# Mutating a nanobody against mycobacterial ClpS

The target was ClpS, the ATP-dependent Clp protease adapter protein from Mycobacteriales: MSSPSAPLATPDVELDVHTLSSENLPWLCIVWDDPVNLMSYVTYVFQTVLGFSKKRATELMMQVHTEGKAVVSSGEKDKVEGDVKKLHTAGLWATMQQAG

The starting binder was a 120-residue nanobody: EVQLVESGGGLVQPGGSLRLSCTTSTSTMRILMMGWYRQAPGKQRELVASITMFGRTRYADSMKGRFTISRDNARNTVFLEMNNLTTEDTAVYYCNADLMDAYGIAYEYWGQGTQVTVSS

In silico complex, binder last:
């Protein structure tokens, strides 16, 4: 899904406008490559824990395998924290970070 | 504050070799992945190579197998060996790292860049 281009029409306001932009950016859940988990297990976890189709889960697993990491969910901080915790329980390497 | 310190760039003749290194200054964060990107004038920054915390490597297709990334975990250092260089490899090379704090939050860091110039 491509993102729309943002116009440069955002207000040229004082120093504090940047905090609104930063604080509103979504959080990202990132899964990292690891040597312990089989590719088929990672695919299974993406389907069962995060609700992906087999096709999408396979694409994300391949991204983890070939690129070392993949973004597997995004949203509000609390949602992403929950996804990270579920992935940890499943034995995967997951972290979170704010987009930006 | 985390810093990435690059070294090893410089001027080299076509067909020559260079070894870049990048050391991260962290005592409290875990290295998730490190890599090298490059940017030639007027071009977009592009991946050269990356290496995960478990040693899996990835190379951009355009590197033609001439470059090798490796790491020394004891020194928090990543290396890029560049062989059989051509003028098209001339660029600023940037170290990149993904680090995780004690709370599981990841952060991305970039080095200042090191110039590699390949010319007769």
């Amino acid at each position: 899904m491509s993102s729309p281009s943002a116009p440069l029409a955002t207000p040229d306001v004082e120093l504090d406008v940047h905090t609104l932009s930063s604080e509103n950016l979504p959080w990202l859940c990132i899964v990292w490559d690891d040597p312990v988990n089989l590719m088929s297990y990672v695919t299974y976890v993406f389907q069962t824990v995060l609700g992906f189709s087999k096709k999408r889960a396979t694409e994300l697993m391949m991204q983890v395998h070939t690129e070392g990491k993949a973004v597997v969910s995004s949203g509000e901080k609390d949602k992403v924290e929950g996804d990270v915790k579920k992935l940890h329980t499943a034995g995967l390497w997951a972290t979170m970070q704010q987009a930006g | 504050e985390v810093q990435l310190v690059e070294s090893g760039g410089g001027l080299v003749q076509p067909g020559g070799s260079l070894r870049l290194s990048c050391t991260t200054s962290t005592s409290t964060m875990r290295i998730l992945m490190m890599g090298w990107y490059r940017q030639a004038p007027g071009k977009q920054r592009e991946l050269v190579a990356s290496i995960t915390m478990f040693g899996r490597t990835r190379y951009a297709d355009s590197m033609k197998g001439r470059f090798t990334i490796s790491r020394d975990n004891a020194r928090n250092t990543v290396f890029l060996e560049m062989n059989n260089l051509t003028t098209e490899d001339t660029a600023v090379y940037y170290c990149n790292a993904d680090l995780m704090d004690a709370y599981g939050i990841a952060y991305e860091y970039w080095g200042q860049g090191t110039q590699v110039t390949v010319s007769s």

The site included two target tryptophans, Trp32 on a strand and Trp93 in a loop. The nanobody's CDR1 touched both, its CDR2 met the target's Asp33–Pro35 loop, and its CDR3 hydrogen-bonded to the backbone of target Met96, on another strand. Numbering runs sequentially along each chain, without an antibody scheme.

All structures and binding effects were computed, and none was measured. Each round mutated the nanobody and compared it with the baseline, the best design up to that point.

## Round 1: Arg30→Ile + Leu32→Ile + Phe54→Trp

In CDR1, Arg30 lay against target Trp93 and Leu32 against target Trp32. Phe54, in CDR2, covered target Asp34, Pro35 and Trp93. Predicted affinity rose, and the variant became the baseline.

Ile30 made no lasting contact, Ile32 kept leucine's partner, and Trp54 additionally reached target Asp33. Nearby, binder Arg56 gained a hydrogen bond to target His65, and Arg58 a salt bridge to target Asp33. The larger ring may have covered the loop better, although the three mutations were not separated.

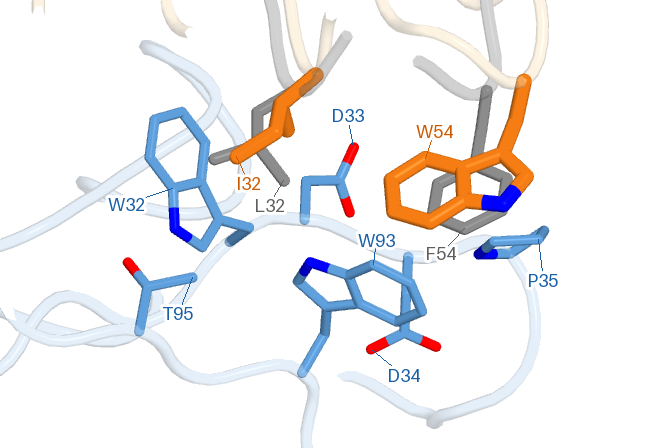
Phe54→Trp + Leu32→Ile near target Trp32, Asp33, Pro35 and Trp93, with old side chains gray, new ones orange and target residues blue. Only one of the repeated predictions is pictured each time, with dashes for its possible hydrogen bonds; the discussion ignores those that don't recur across predictions.

## Round 2: Trp54→Arg + Arg56→Lys + Asp98→Tyr

Trp54 spanned the target's Asp33 loop and Trp93, while Arg56 bonded to target Asp33 and His65. Asp98, in CDR3, touched target Trp32 and paired with Lys69. The combination ranked far worse.

In a shifted pose, Arg54 formed a salt bridge with target Asp33 but left Trp93. Lys56 only grazed the target, and Tyr98 kept just the tryptophan contact. The new charge pair apparently could not replace the lost packing and bonds.

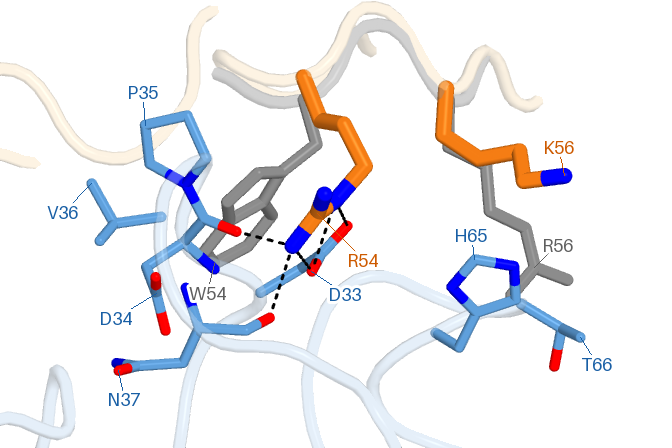
Trp54→Arg + Arg56→Lys near target Asp33, Pro35 and His65, with the old binder laid onto the new pose.

## Round 3: Thr28→Ser + Met33→Glu

Thr28 had no stable partner, whereas Met33, also in CDR1, rested on target Trp32 and Lys69. The pair was predicted to be harmful.

Ser28 stayed unengaged, and Glu33 formed a salt bridge with target Lys69. The binder moved, and its Arg58 lost target Asp33. Binder Asp98 already paired with that lysine, so a second carboxylate may have crowded the spot with negative charge.

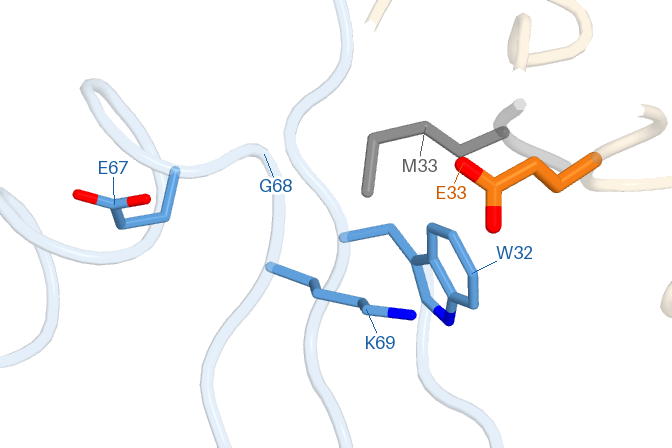
Met33→Glu beside target Trp32 and Lys69.

## Round 4: Ile32→Val + Gly104→Ile + Ile105→Val

Ile32 touched target Trp32. In CDR3, Gly104 hydrogen-bonded to the backbone of target Met96, and Ile105 contacted target Trp27 and Met96. Predicted affinity fell.

Val32 kept its partner, and Ile104 added packing to the backbone bond, but Val105 barely reached the target. The pose also changed, and binder Glu108 lost a salt bridge to target Lys69. Shorter side chains may have loosened the fit.

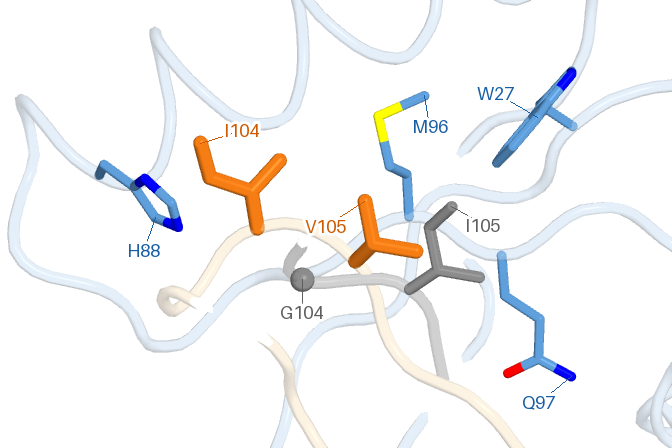
Gly104→Ile + Ile105→Val near target Trp27 and Met96.

## Round 5: Met53→Asp + Asp98→His + Ala106→Arg

Met53, in CDR2, leaned on target Trp93, and Asp98 on target Trp32 and Lys69. Ala106 touched target Thr95 and supplied another backbone bond to Met96. This variant ranked far worse.

No reliable complex emerged, so its contacts could not be read. A carboxylate against tryptophan or a bulky arginine beside the strand could each have been costly.

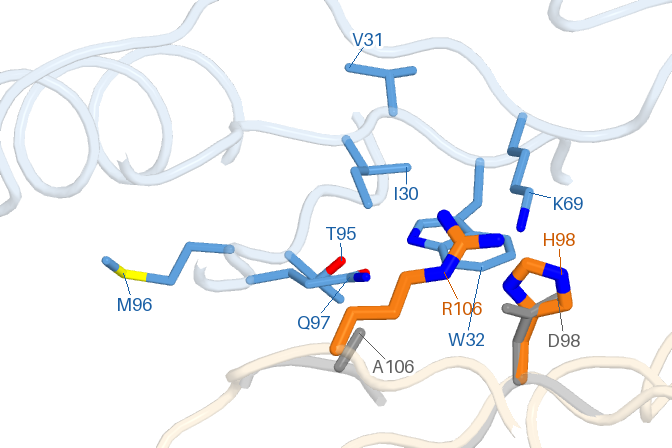
Ala106→Arg + Asp98→His near target Trp32, Lys69 and Met96, with the variant laid onto the earlier pose.

## Round 6: Met33→Glu + Asp98→Gln

Met33 and Asp98 both contacted target Trp32 and Lys69. Changing them together was predicted to be helpful, and both mutations entered the baseline.

Glu33 took over the salt bridge, while Gln98 only brushed target Gln97. As in round 3, the pose shifted: binder Ile30 met target Trp93, Arg56 bonded to the backbone of target His65 and Thr66, and Arg58 left target Asp33. The opposite outcomes suggested that one acid suited this spot better than two, though round 3 had also changed Thr28.

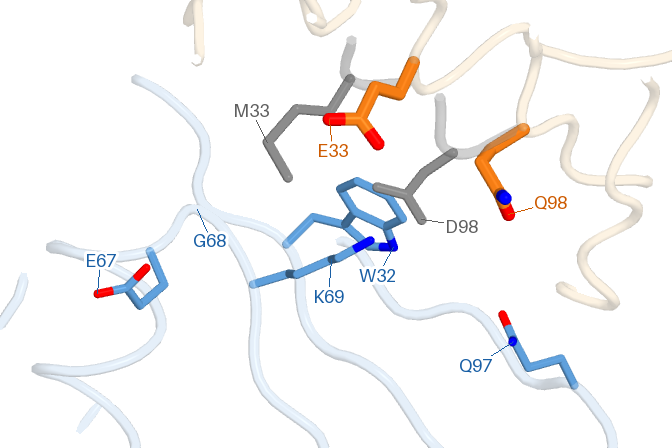
Met33→Glu + Asp98→Gln near target Trp32, Lys69 and Gln97.

## Round 7: Met29→Tyr + Met53→Arg

Met29, in CDR1, lacked a steady partner, and Met53 touched target Trp93. The mutations were predicted to be harmless but brought no clear gain, so the baseline stayed.

Tyr29 remained free, and Arg53 kept the tryptophan contact, plausibly because arginine's long, flat-tipped side chain can also lie against a ring. Small gains and losses elsewhere may have cancelled.

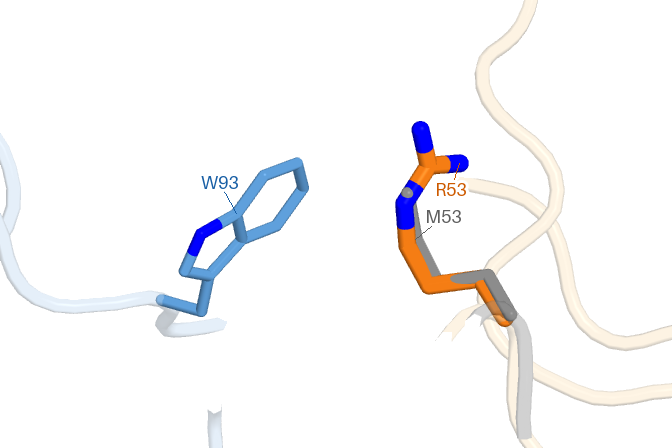
Met53→Arg beside target Trp93.

## Round 8: Trp54→Gln + Arg56→Leu + Ile105→Met

Trp54 now touched both target tryptophans and the Asp33–Pro35 loop. Arg56 bonded to target Asp33, His65 and Thr66, and Ile105 rested on target Met96. Predicted affinity dropped sharply.

The binder could not be placed with confidence. Glutamine lacks the broad ring and leucine the charge, so CDR2 probably lost two anchors at once.

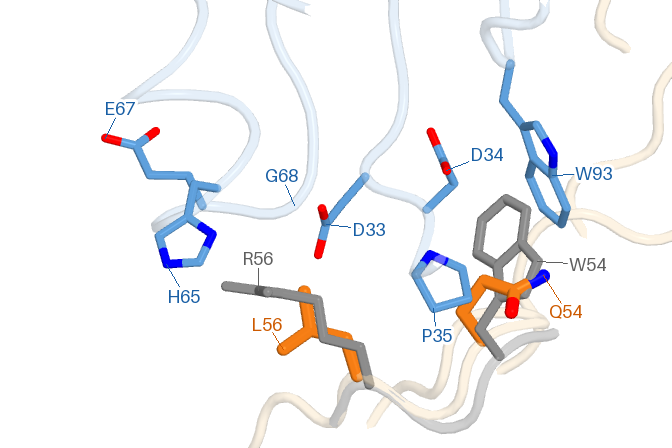
Trp54→Gln + Arg56→Leu near target Asp33, Pro35, His65 and Trp93.

## Round 9: Ile30→Val + Arg56→Lys

Ile30 contacted target Trp93. Arg56 held its salt bridge and two backbone bonds, and also touched target Gly68. These conservative swaps ranked far worse.

Val30 hardly reached the tryptophan. Lys56 retained target Asp33 and His65 but lost Thr66 and Gly68. Charge alone seemed insufficient, perhaps because arginine's branched tip can serve more partners at once.

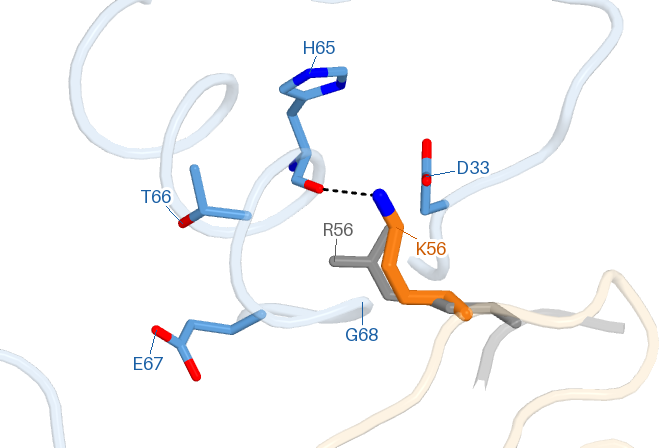
Arg56→Lys among target Asp33, His65, Thr66 and Gly68.

## Round 10: Trp54→Lys + Ala106→Val

Trp54 bridged the target's tryptophans and acidic loop, and Ala106 sat against target Thr95 and Met96. The pair was predicted to be very harmful.

The modelled placement was too uncertain to interpret. Every variant lacking Trp54 since round 1 had fared badly, suggesting a need for the ring, though each carried other mutations.

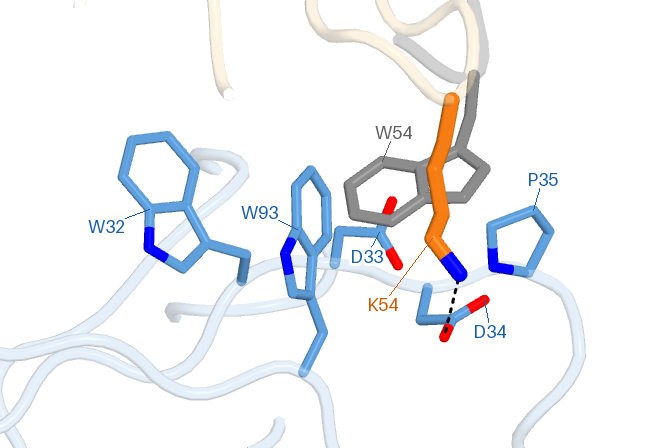
Trp54→Lys near target Trp32, Asp33, Pro35 and Trp93.

## Round 11: Met53→Arg + Ala102→Glu + Tyr103→Val

Met53 touched target Trp93. In CDR3, Ala102 had no regular partner, and Tyr103 skimmed Val84 and His88 on a target helix. The variant ranked better and became the baseline.

Each new residue behaved much like its predecessor. Binder Gln98 gained target Trp32, while Trp54 lost target Asp33 and Ala106 lost target Thr95. Round 7 had shown these same changes with Arg53 and no gain, hinting that the CDR3 mutations mattered, but the contacts did not reveal how.

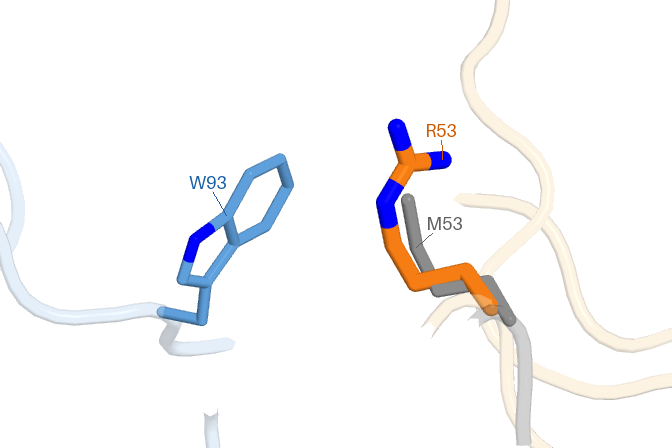
Met53→Arg next to target Trp93.

## Round 12: Ile32→Pro + Met100→Phe + Gly104→Val

Ile32 touched both target tryptophans, Met100 in CDR3 lay on target Trp93 and Thr95, and Gly104 bonded to target Met96. Predicted affinity fell steeply.

No trustworthy binding geometry was found. Proline may have distorted CDR1, or the bulkier residues may have crowded CDR3.

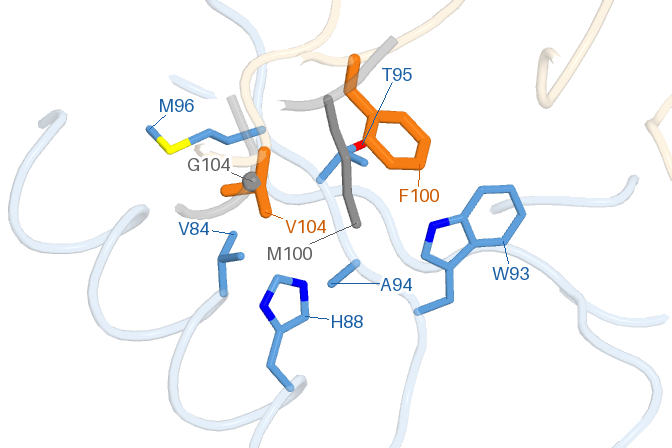
Gly104→Val + Met100→Phe near target His88, Trp93, Thr95 and Met96.

## Round 13: Ile30→Trp + Gly104→Gln + Ile105→Met

Ile30 rested on target Trp93, while Gly104 and Ile105 met target Met96. The three mutations ranked far worse.

Gln104 kept the backbone bond and reached target Val84 and His88, and Met105 added target Trp27. However, Trp30 lost its partner, binder Trp54 left target Trp32, and Arg56 left target Thr66 and Gly68. The added bulk may have pulled CDR1 and CDR2 out of position.

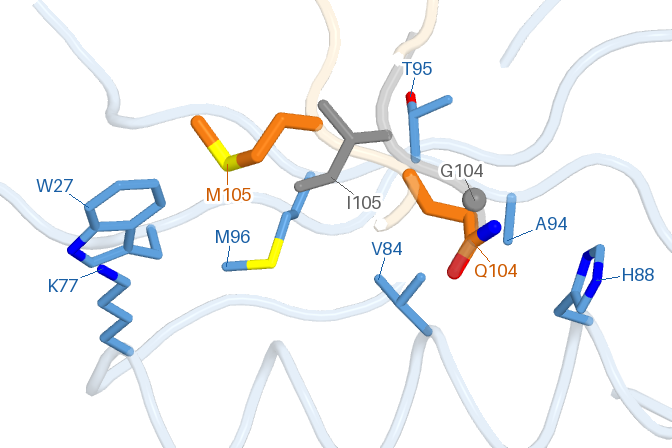
Gly104→Gln + Ile105→Met near target Trp27, Val84, His88 and Met96.

## Round 14: Arg53→Phe + Ile105→Leu

Arg53 lay against target Trp93, and Ile105 against target Met96. Their replacement was predicted to be harmful.

Both contacts survived, and Leu105 also reached target Trp27. The only loss was between binder Trp54 and target Trp32, which may have contributed but did not clearly explain the result.

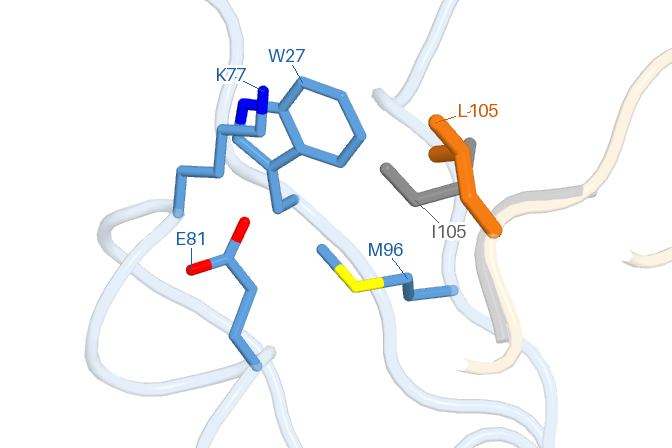
Ile105→Leu near target Trp27 and Met96.

## Round 15: Ile30→Pro + Ile32→Met + Arg53→Gln

All three original residues touched target Trp93, and Ile32 also touched target Trp32. Predicted affinity declined.

Pro30 and Met32 preserved those contacts, but Gln53 scarcely reached the ring. Binder Trp54 and Gln98 left target Trp32, and Arg56 lost target Thr66. Looser packing probably outweighed the gains, which included a restored salt bridge between binder Glu33 and target Lys69.

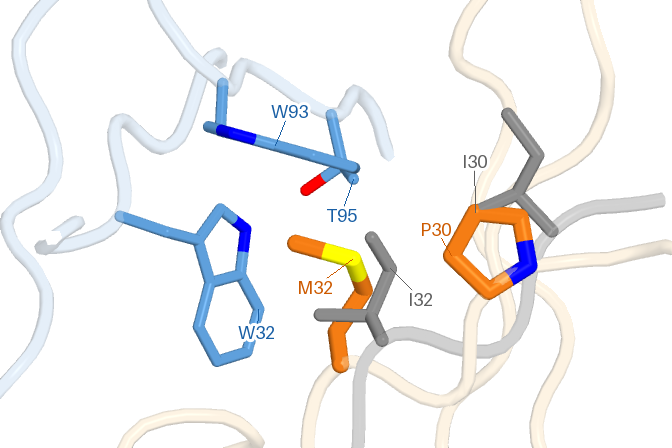
Ile32→Met + Ile30→Pro near target Trp32 and Trp93.

## Round 16: Ile30→Val + Ile32→Val

The two isoleucines shared target Trp93, with Ile32 extending to target Trp32. Trimming one carbon from each ranked worse.

Val30 kept its contact, but Val32 lost target Trp93 and binder Trp54 lost target Trp32. Valine appeared too short to fill this hydrophobic patch.

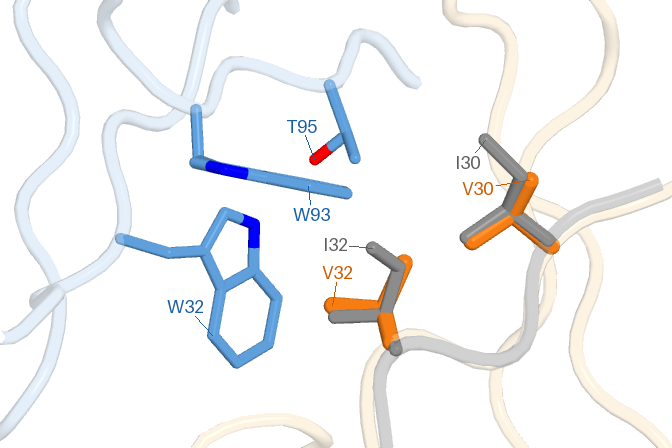
Ile32→Val + Ile30→Val near target Trp32 and Trp93.

## Round 17: Ile30→Trp + Ile105→Tyr + Ala106→Glu

Ile30 touched target Trp93, while Ile105 packed against target Met96 and Ala106 bonded to its backbone. The set was predicted to be strongly harmful.

Trp30 kept its partner, Tyr105 hydrogen-bonded to target Lys77 and Glu81, and Glu106 to target Thr95. Only binder Gln98's contact with target Trp32 disappeared, so the contacts did not account for the drop. Trp30, shared with round 13, was one possible cause.

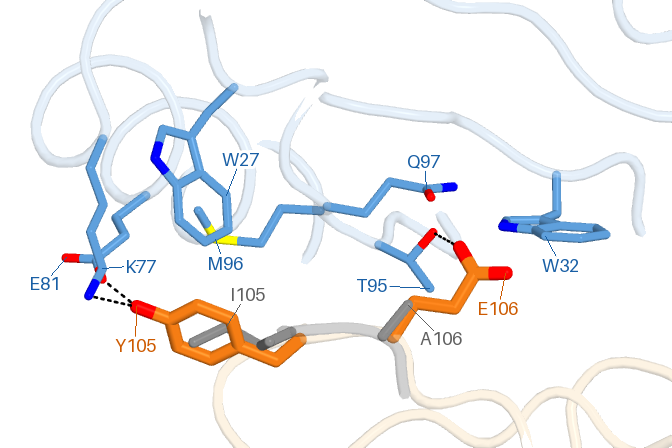
Ile105→Tyr + Ala106→Glu near target Lys77, Glu81, Thr95 and Met96.

## The resulting design

The best design came from round 11: EVQLVESGGGLVQPGGSLRLSCTTSTSTMIIIEMGWYRQAPGKQRELVASITRWGRTRYADSMKGRFTISRDNARNTVFLEMNNLTTEDTAVYYCNAQLMDEVGIAYEYWGQGTQVTVSS

It carried Arg30→Ile + Leu32→Ile + Met33→Glu + Met53→Arg + Phe54→Trp + Asp98→Gln + Ala102→Glu + Tyr103→Val. It ranked far better than the start, and its interface was predicted with confidence.

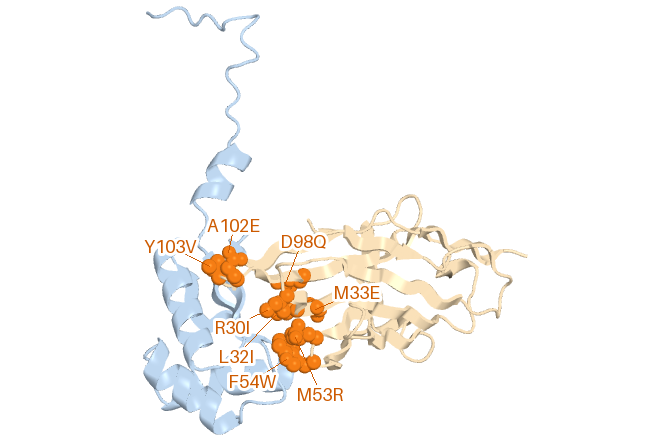
The final complex, with the target pale blue, the binder pale orange and side chains differing from the start as orange spheres.

## What ClpS wants from a binder

The predictions favored close packing around target Trp32 and Trp93. On the binder, this meant isoleucines at 30 and 32, a long side chain such as arginine or methionine at 53, and tryptophan at 54, which also covered target Asp34 and Pro35. Binder Glu33 and Gln98 rested on target Trp32, with a single acid apparently preferred across those two positions.

Binder Arg56 provided the favored polar anchor, reaching target Asp33 and the backbone of His65 and Thr66. In CDR3, Met100 covered target Trp93 and Thr95, while Gly104 and Ala106 bonded to the backbone of target Met96 and Ile105 packed against it.

The predictions disfavored variants that replaced binder Trp54 or Arg56, altered Ile30, Ile32 or Ile105, or enlarged Gly104 or Ala106, although all were tested in combinations. Extra contacts or salt bridges did not by themselves raise predicted affinity.